# Substitutions in a minibinder against transcription elongation factor GreA

Target, bacterial GreA: MEKIHITRNGHAALNDELKRLKTEERPAIIKAIAEARAHGDLSENAEYHSAKEKQGFIEGRIKEIEGILARAEVVDPSRLSGPIKFGATVHLIDEDTEEERVYTIVGEPEADIERGLLNIKSPLARALIGREEGDSVEVRTPGGEKSYERVKGEYV

Starting binder, 64 residues: DDASARRLAALFPEIKPLVELDEDSSFETYRRRFREALADNFGFTNPRADELAERLARRAVERR

Predicted structure:
């Protein structure tokens, strides 16, 4: 697949990160490297070597985001309706703990399970696609099967 | 910060049962298994997953 779906919010966040990397992080690390070179022997200069490593991460992330944005097809969840699909915010009840869980189904580049942003390719998201209000869902996991009930999707 | 700690605390009960480890497993073994569980169960594989796995493993070790 050459195009990938990313939510409006995820796309904006990637653009914000790219701007920060290019306008703040990249110039700052270039300056830090120059200052480290002025301080002494480069082969034994921990400051210089740490800065060069950070530069590599910054440049690598810039290229990664640019590649993602070039492939991105932006989806605005607030314009969607119907059964659960990409962009849905899904409310579930964990049958084991009876706790409510809330996930938003998003593209892989913007996924962050800590924030409830669930990769559409994950087993749970795949099990949720096409479900309607009141459904139950069973998902196979390494630790056993996990069941959720009272599924409810919304588009916000 | 407080919001980050609350998010971790909320996630931990959901993901800990997916990690089958002995109580005395090393921190690195916990970290690796949490990283695998994030990838396998939630498709969470970007660099932020490494950081989260470390935080989850630290919480697991501290609670035993």
């Amino acid at each position: 697949m050459e195009k990938i779906h990313i939510t409006r919010n995820g796309h904006a966040a990637l653009n914000d990160e790219l701007k920060r990397l290019k306008t703040e992080e990249r110039p700052a690390i270039i300056k830090a490297i120059a200052e480290a070179r002025a301080h002494g022997d480069l082969s034994e200069n921990a400051e210089y070597h740490s800065a060069k490593e950070k530069q590599g991460f910054i440049e690598g992330r810039i290229k990664e985001i640019e590649g993602i944005l070039a492939r991105a097809e932006v989806v605005d969840p607030s314009r969607l309706s119907g059964p659960i699909k990409f962009g849905a915010t899904v409310h579930l009840i964990d049958e084991d703990t009876e706790e409510e869980r809330v996930y938003t189904i998003v593209g892989e580049p913007e996924a962050d399970i800590e924030r409830g942003l669930l990769n559409i390719k994950s087993p749970l998201a795949r099990a949720l696609i096409g479900r309607e209000e009141g459904d139950s869902v069973e998902v196979r996991t390494p630790g056993g099967e996990k069941s959720y009930e009272r599924v409810k999707g919304e588009y916000v | 910060d407080d919001a980050s700690a609350r998010r971790l605390a909320a996630l931990f009960p959901e993901i800990k049962p997916l990690v089958e480890l002995d109580e005395d497993s090393s921190f690195e073994t916990y970290r690796r298994r949490f990283r695998e569980a994030l990838a396998d169960n939630f498709g969470f594989t970007n660099p932020r997953a490494d950081e989260l796995a470390e935080r989850l493993a630290r919480r697991a070790v501290e609670r035993r």

The site combines GreA strands bearing R101, Y103, T141 and Y148 with a loop running from A111 to R115. Binder helix 1 reaches both, while helix 2, helix 3 and their connecting loop gather mainly around the target loop. Below, residues numbered up to 64 are the binder's, and higher numbers are the target's.

All structures and changes in binding are computed, not measured. Each variant is compared with the parent, the best design so far.

## Contacts with the target loop and strands

The F42M variant is predicted to bind much more weakly. F42, in helix 2, packs against target I113, whereas the methionine variant has no reliable pose. A flexible chain may be a poor substitute for the rigid ring.

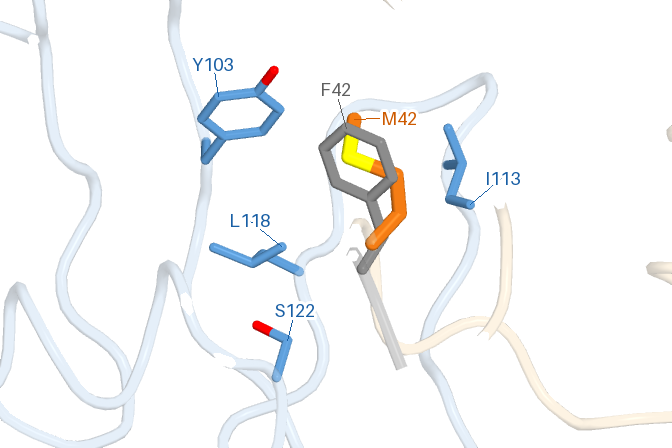
F42M near target Y103, I113, L118 and S122, with the old side chain gray, the new one orange and target residues blue. Only one of the repeated predictions is pictured each time, with dashes for its possible hydrogen bonds; the description keeps to bonds found in a majority of the models.

With R7E and R48Q, the predicted outcome is a steep decline. R7 in helix 1 lies against target E114 and R115, and R48 in helix 3 forms a salt bridge with D112. No dependable pose remains. Removing positive charge beside an acidic loop could be responsible, but the two effects are not separated.

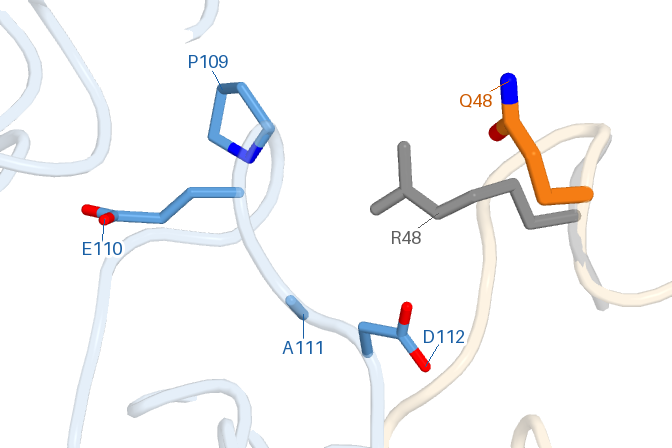
R48Q near target P109 to D112, with the variant laid onto the parent's pose.

Under E14Y and R55Y, predicted affinity drops sharply. E14 in helix 1 pairs with target R101 and hydrogen-bonds to Y103 and Y148, while R55 in helix 3 pairs with E114. Tyrosine can replace neither salt bridge, and the variant cannot be placed reliably.

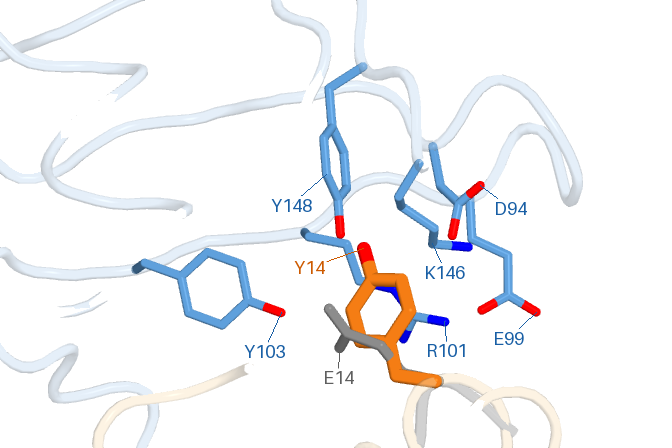
E14Y near target R101, Y103 and Y148, with the variant laid onto the parent's pose.

When E14P is introduced, predicted binding weakens. The pose becomes uncertain. Proline has no carboxylate for target R101 or the two tyrosines, and it may also distort helix 1.

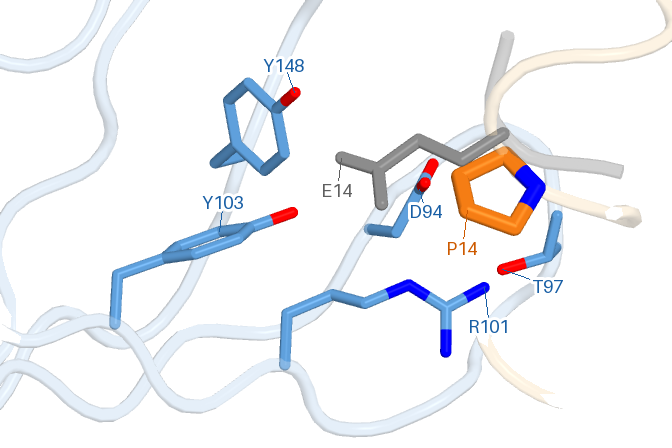
E14P beside target R101, Y103 and Y148.

The variant with D40L and F42M is predicted to bind far more weakly. D40 in helix 2 only grazes target P123 and P142, and F42 again gives up the ring that meets I113. No clear pose emerges. F42M alone behaves similarly, so little is learned about D40L.

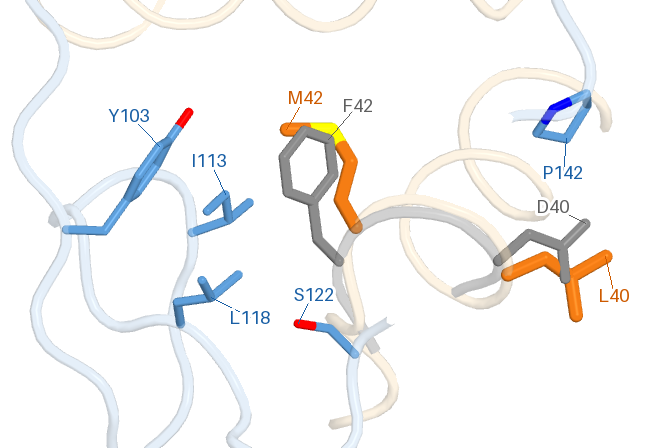
F42M and D40L near target I113, L118 and P142, with the variant laid onto the parent's pose.

## Helix 1 and the flanking contacts

With P13R, the predicted outcome is a large improvement. P13 in helix 1 has no lasting target contact, but arginine packs against E99 and forms a salt bridge with it, despite the nearby positive R101. Binder E14 also gains packing on Y103 and Y148 and a backbone hydrogen bond with K146. The new charge pair and better-seated neighbor plausibly outweigh minor losses at the target loop. This variant becomes the parent.

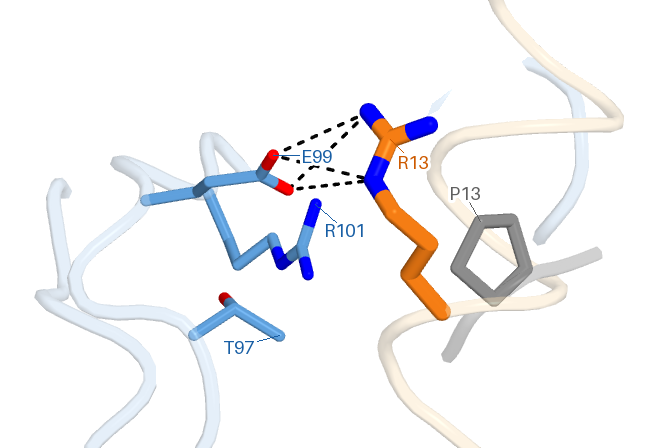
P13R beside target T97, E99 and R101.

Under E14S and G43Y, predicted affinity falls steeply. S14 keeps only a hydrogen bond to target R101, losing the salt bridge and both tyrosines. In the binder loop, where G43 only brushes the target, Y43 packs on N119 and K121 to P123. These additions apparently cannot offset the losses, though neither substitution is isolated.

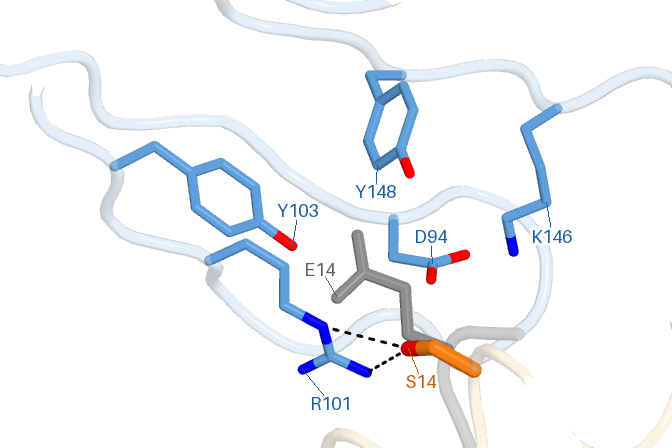
E14S beside target R101, Y103, K146 and Y148.

When L52Q enters the parent, predicted binding is greatly weakened. L52 in helix 3 rests against target E114, and the glutamine variant has no trustworthy pose. Leucine may cover the glutamate's nonpolar stem or support the binder's own fold.

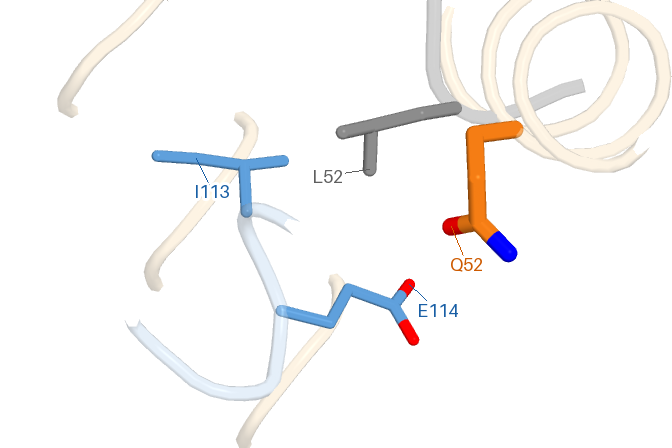
L52Q beside target I113 and E114.

The variant with P17K and R55H is predicted to bind much more weakly. P17 in helix 1 packs on target D96, and R55 pairs with E114; neither replacement holds a contact. The binder shifts, and E14 loses its packing on R101 and hydrogen bond to Y103. Lysine near an aspartate is evidently no guarantee of a salt bridge.

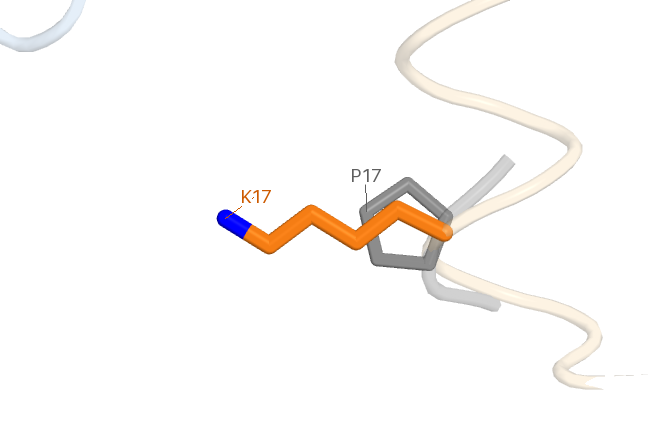
P17K, with the parent binder laid onto the new pose and no target residue close enough to draw.

With F44D, the predicted outcome is essentially no change. F44, in the binder loop, packs on target D112 and I113, whereas aspartate makes no steady contact. The ring seems to contribute little, and the parent is retained.

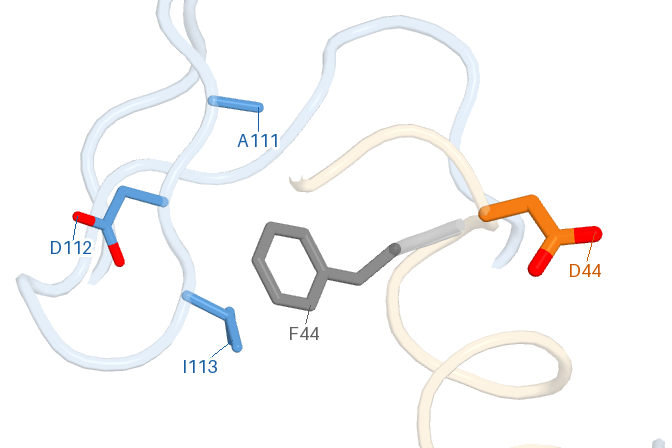
F44D beside target A111, D112 and I113.

Under R13K and L38A, predicted affinity moves far downward. K13 does not keep the salt bridge to target E99, and A38 in helix 2 loses leucine's faint contact with I113. The pose shifts, breaking the E14 salt bridge to R101. Lysine's shorter reach or a cavity in the binder could each be responsible.

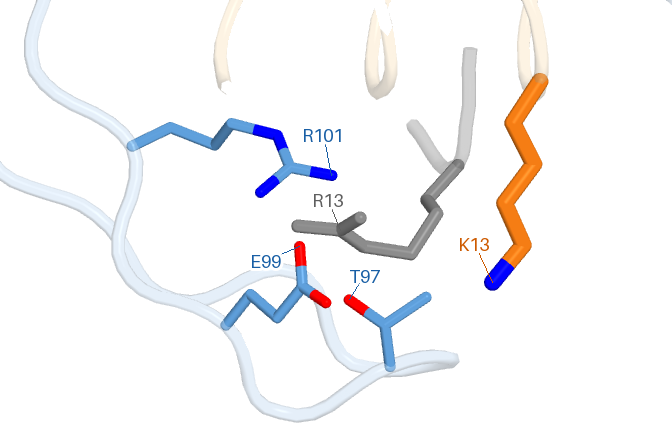
R13K beside target T97, E99 and R101.

When E14Q is introduced, predicted binding weakens greatly. Glutamine still packs on target R101 and hydrogen-bonds to Y103 and Y148, but loses the salt bridge, the tyrosine packing and the bond with K146. Since its shape is nearly that of glutamate, negative charge appears to be what matters.

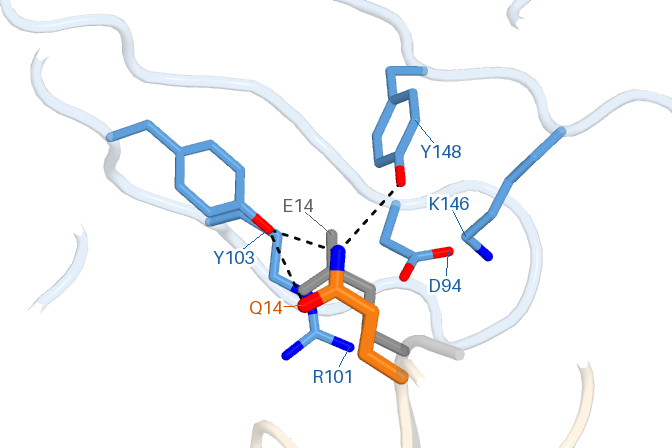
E14Q beside target R101, Y103, K146 and Y148.

The L18R variant is predicted to bind far more weakly. L18 in helix 1 packs on target G144 and K146. Arginine adds hydrogen bonds to T141 and the backbone of G144 and E145, but leaves K146, and binder E14 and P17 lose contacts. The new bonds may come at the cost of how the helix sits.

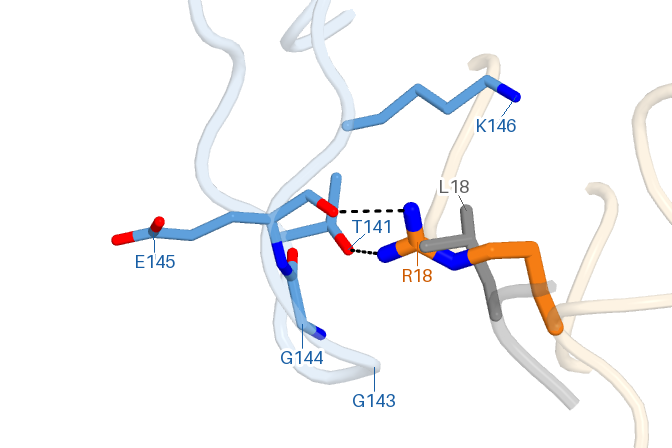
L18R beside target T141 and G143 to K146.

With E14T and A39L, the predicted outcome is a large decline. Threonine lacks the charge and reach that E14 brings to target R101, while leucine adds bulk where A39 in helix 2 just touches P123. The pose is unresolved. The result fits the other replacements of E14, although A39L may contribute.

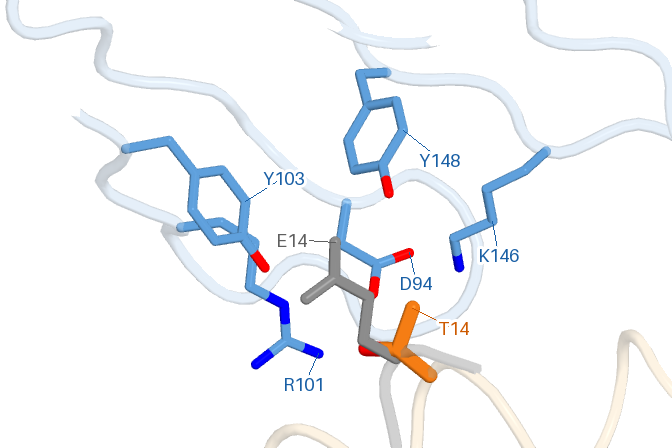
E14T near target R101, Y103 and Y148, with the variant laid onto the parent's pose.

## Helix 2, the binder loop and their neighbors

Under N41F, predicted affinity rises. N41 in helix 2 packs on target K146 and hydrogen-bonds to Y148 and, backbone to backbone, L124. Phenylalanine trades those bonds for packing against L124, V139, T141, K146 and Y148. Covering this largely nonpolar patch probably explains the gain, and the variant becomes the parent.

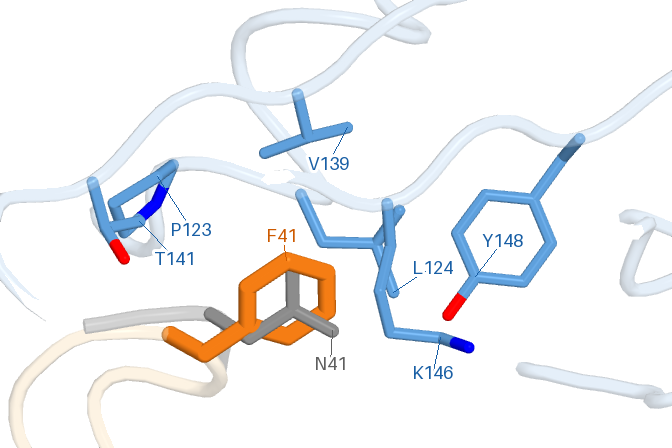
N41F among target L124, V139, T141, K146 and Y148.

When F44Q and T45P are introduced together, predicted binding improves. Where F44 only packs on target A111 to I113, glutamine hydrogen-bonds to the backbone of all three and still packs on I113. Proline turns the glancing contact of T45 with E108 into packing, and may stiffen the binder loop. Credit belongs to the pair, and both are carried forward.

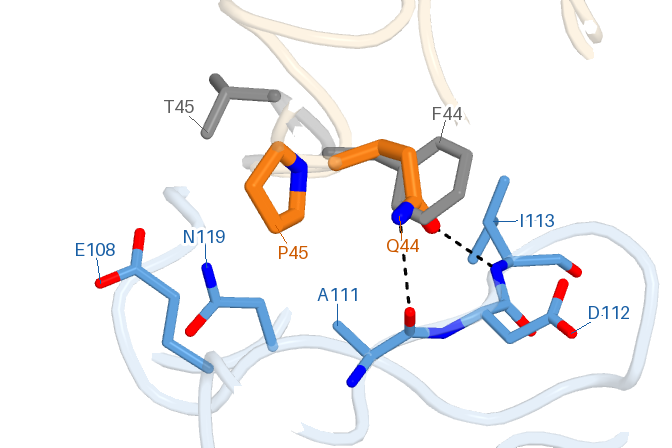
F44Q and T45P beside target E108, A111 to I113 and N119.

The Q44L variant is predicted to bind much more weakly. Leucine keeps the packing on target I113 but cannot bond to the backbone, and binder P45 loses E108. The amide therefore seems important in this parent. Polarity alone appears insufficient, since the shorter aspartate made no steady contact earlier.

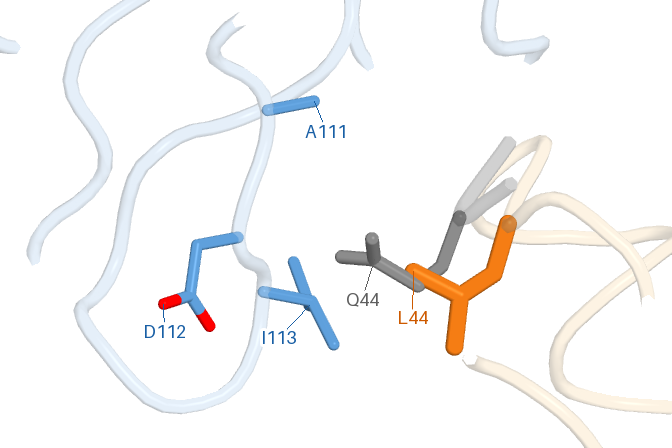
Q44L beside target A111, D112 and I113.

With L18F and R48M, the predicted outcome is a decline. F18 packs on target G144 and K146 as leucine does. M48 still touches D112 but lacks the salt bridge, and binder Q44 loses its bond to A111. The missing charge is a plausible cause, though the larger ring may also matter.

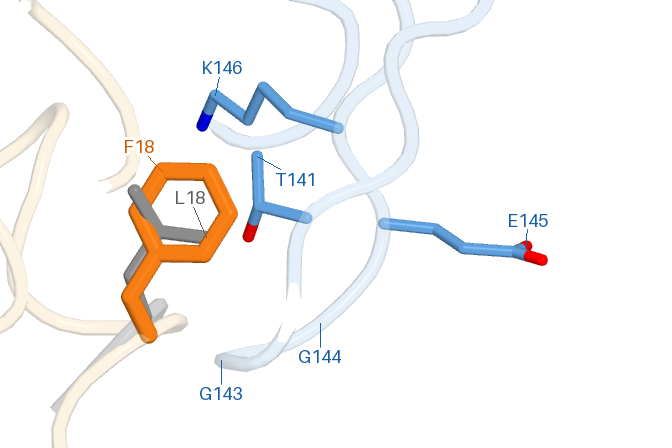
L18F beside target T141 and G143 to K146.

Under D40Y, predicted affinity moves downward. Tyrosine packs on target P123, T141 and P142, a surface that D40 scarcely reaches. However, binder L18 loses G144, and Q44 loses its bond to the D112 backbone. The added bulk may nudge established contacts out of place, and the parent stays.

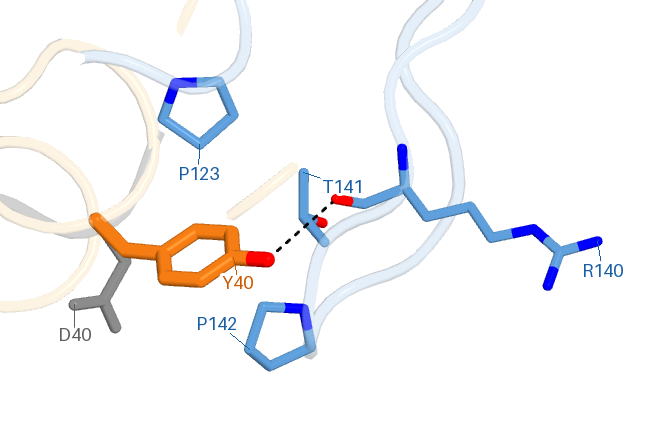
D40Y beside target P123 and R140 to P142.

## The resulting interface

The best design carries P13R, N41F, F44Q and T45P. It is predicted to bind far more strongly than the starting binder, with a confidently modelled interface.

Its sequence: DDASARRLAALFREIKPLVELDEDSSFETYRRRFREALADFFGQPNPRADELAERLARRAVERR

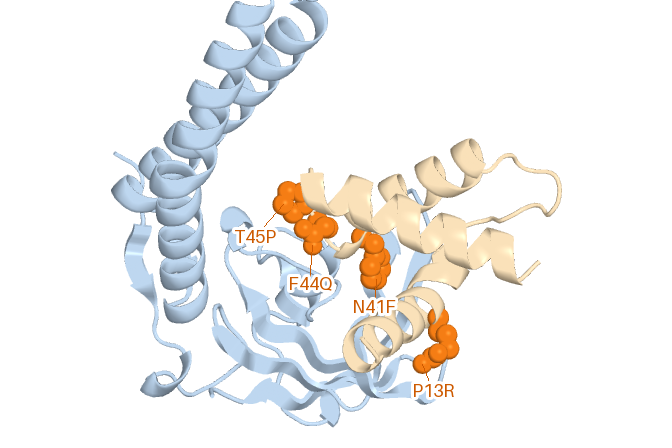
The final complex, with the target pale blue, the binder pale orange and the side chains that differ from the start as orange spheres.

On the GreA strands, the predictions favor glutamate at binder position 14, paired with target R101 and bonded to Y103 and Y148. Beside it they favor arginine at 13 for E99, leucine at 18 against G144 and K146, and phenylalanine at 41 over L124, V139 and Y148.

At and around the target loop, they favor phenylalanine at 42 against I113, leucine at 52 against E114, and glutamine at 44 bonded to the exposed backbone, accompanied by proline at 45. Arginines at 48 and 55 complement D112 and E114, though they are only ever replaced alongside other substitutions.

The predictions argue against removing the charge at 14, putting methionine at 42 or glutamine at 52, or exchanging the amide at 44 for leucine. They also disfavor arginine at 18 and tyrosine at 40, whose new contacts come with the loss of existing ones.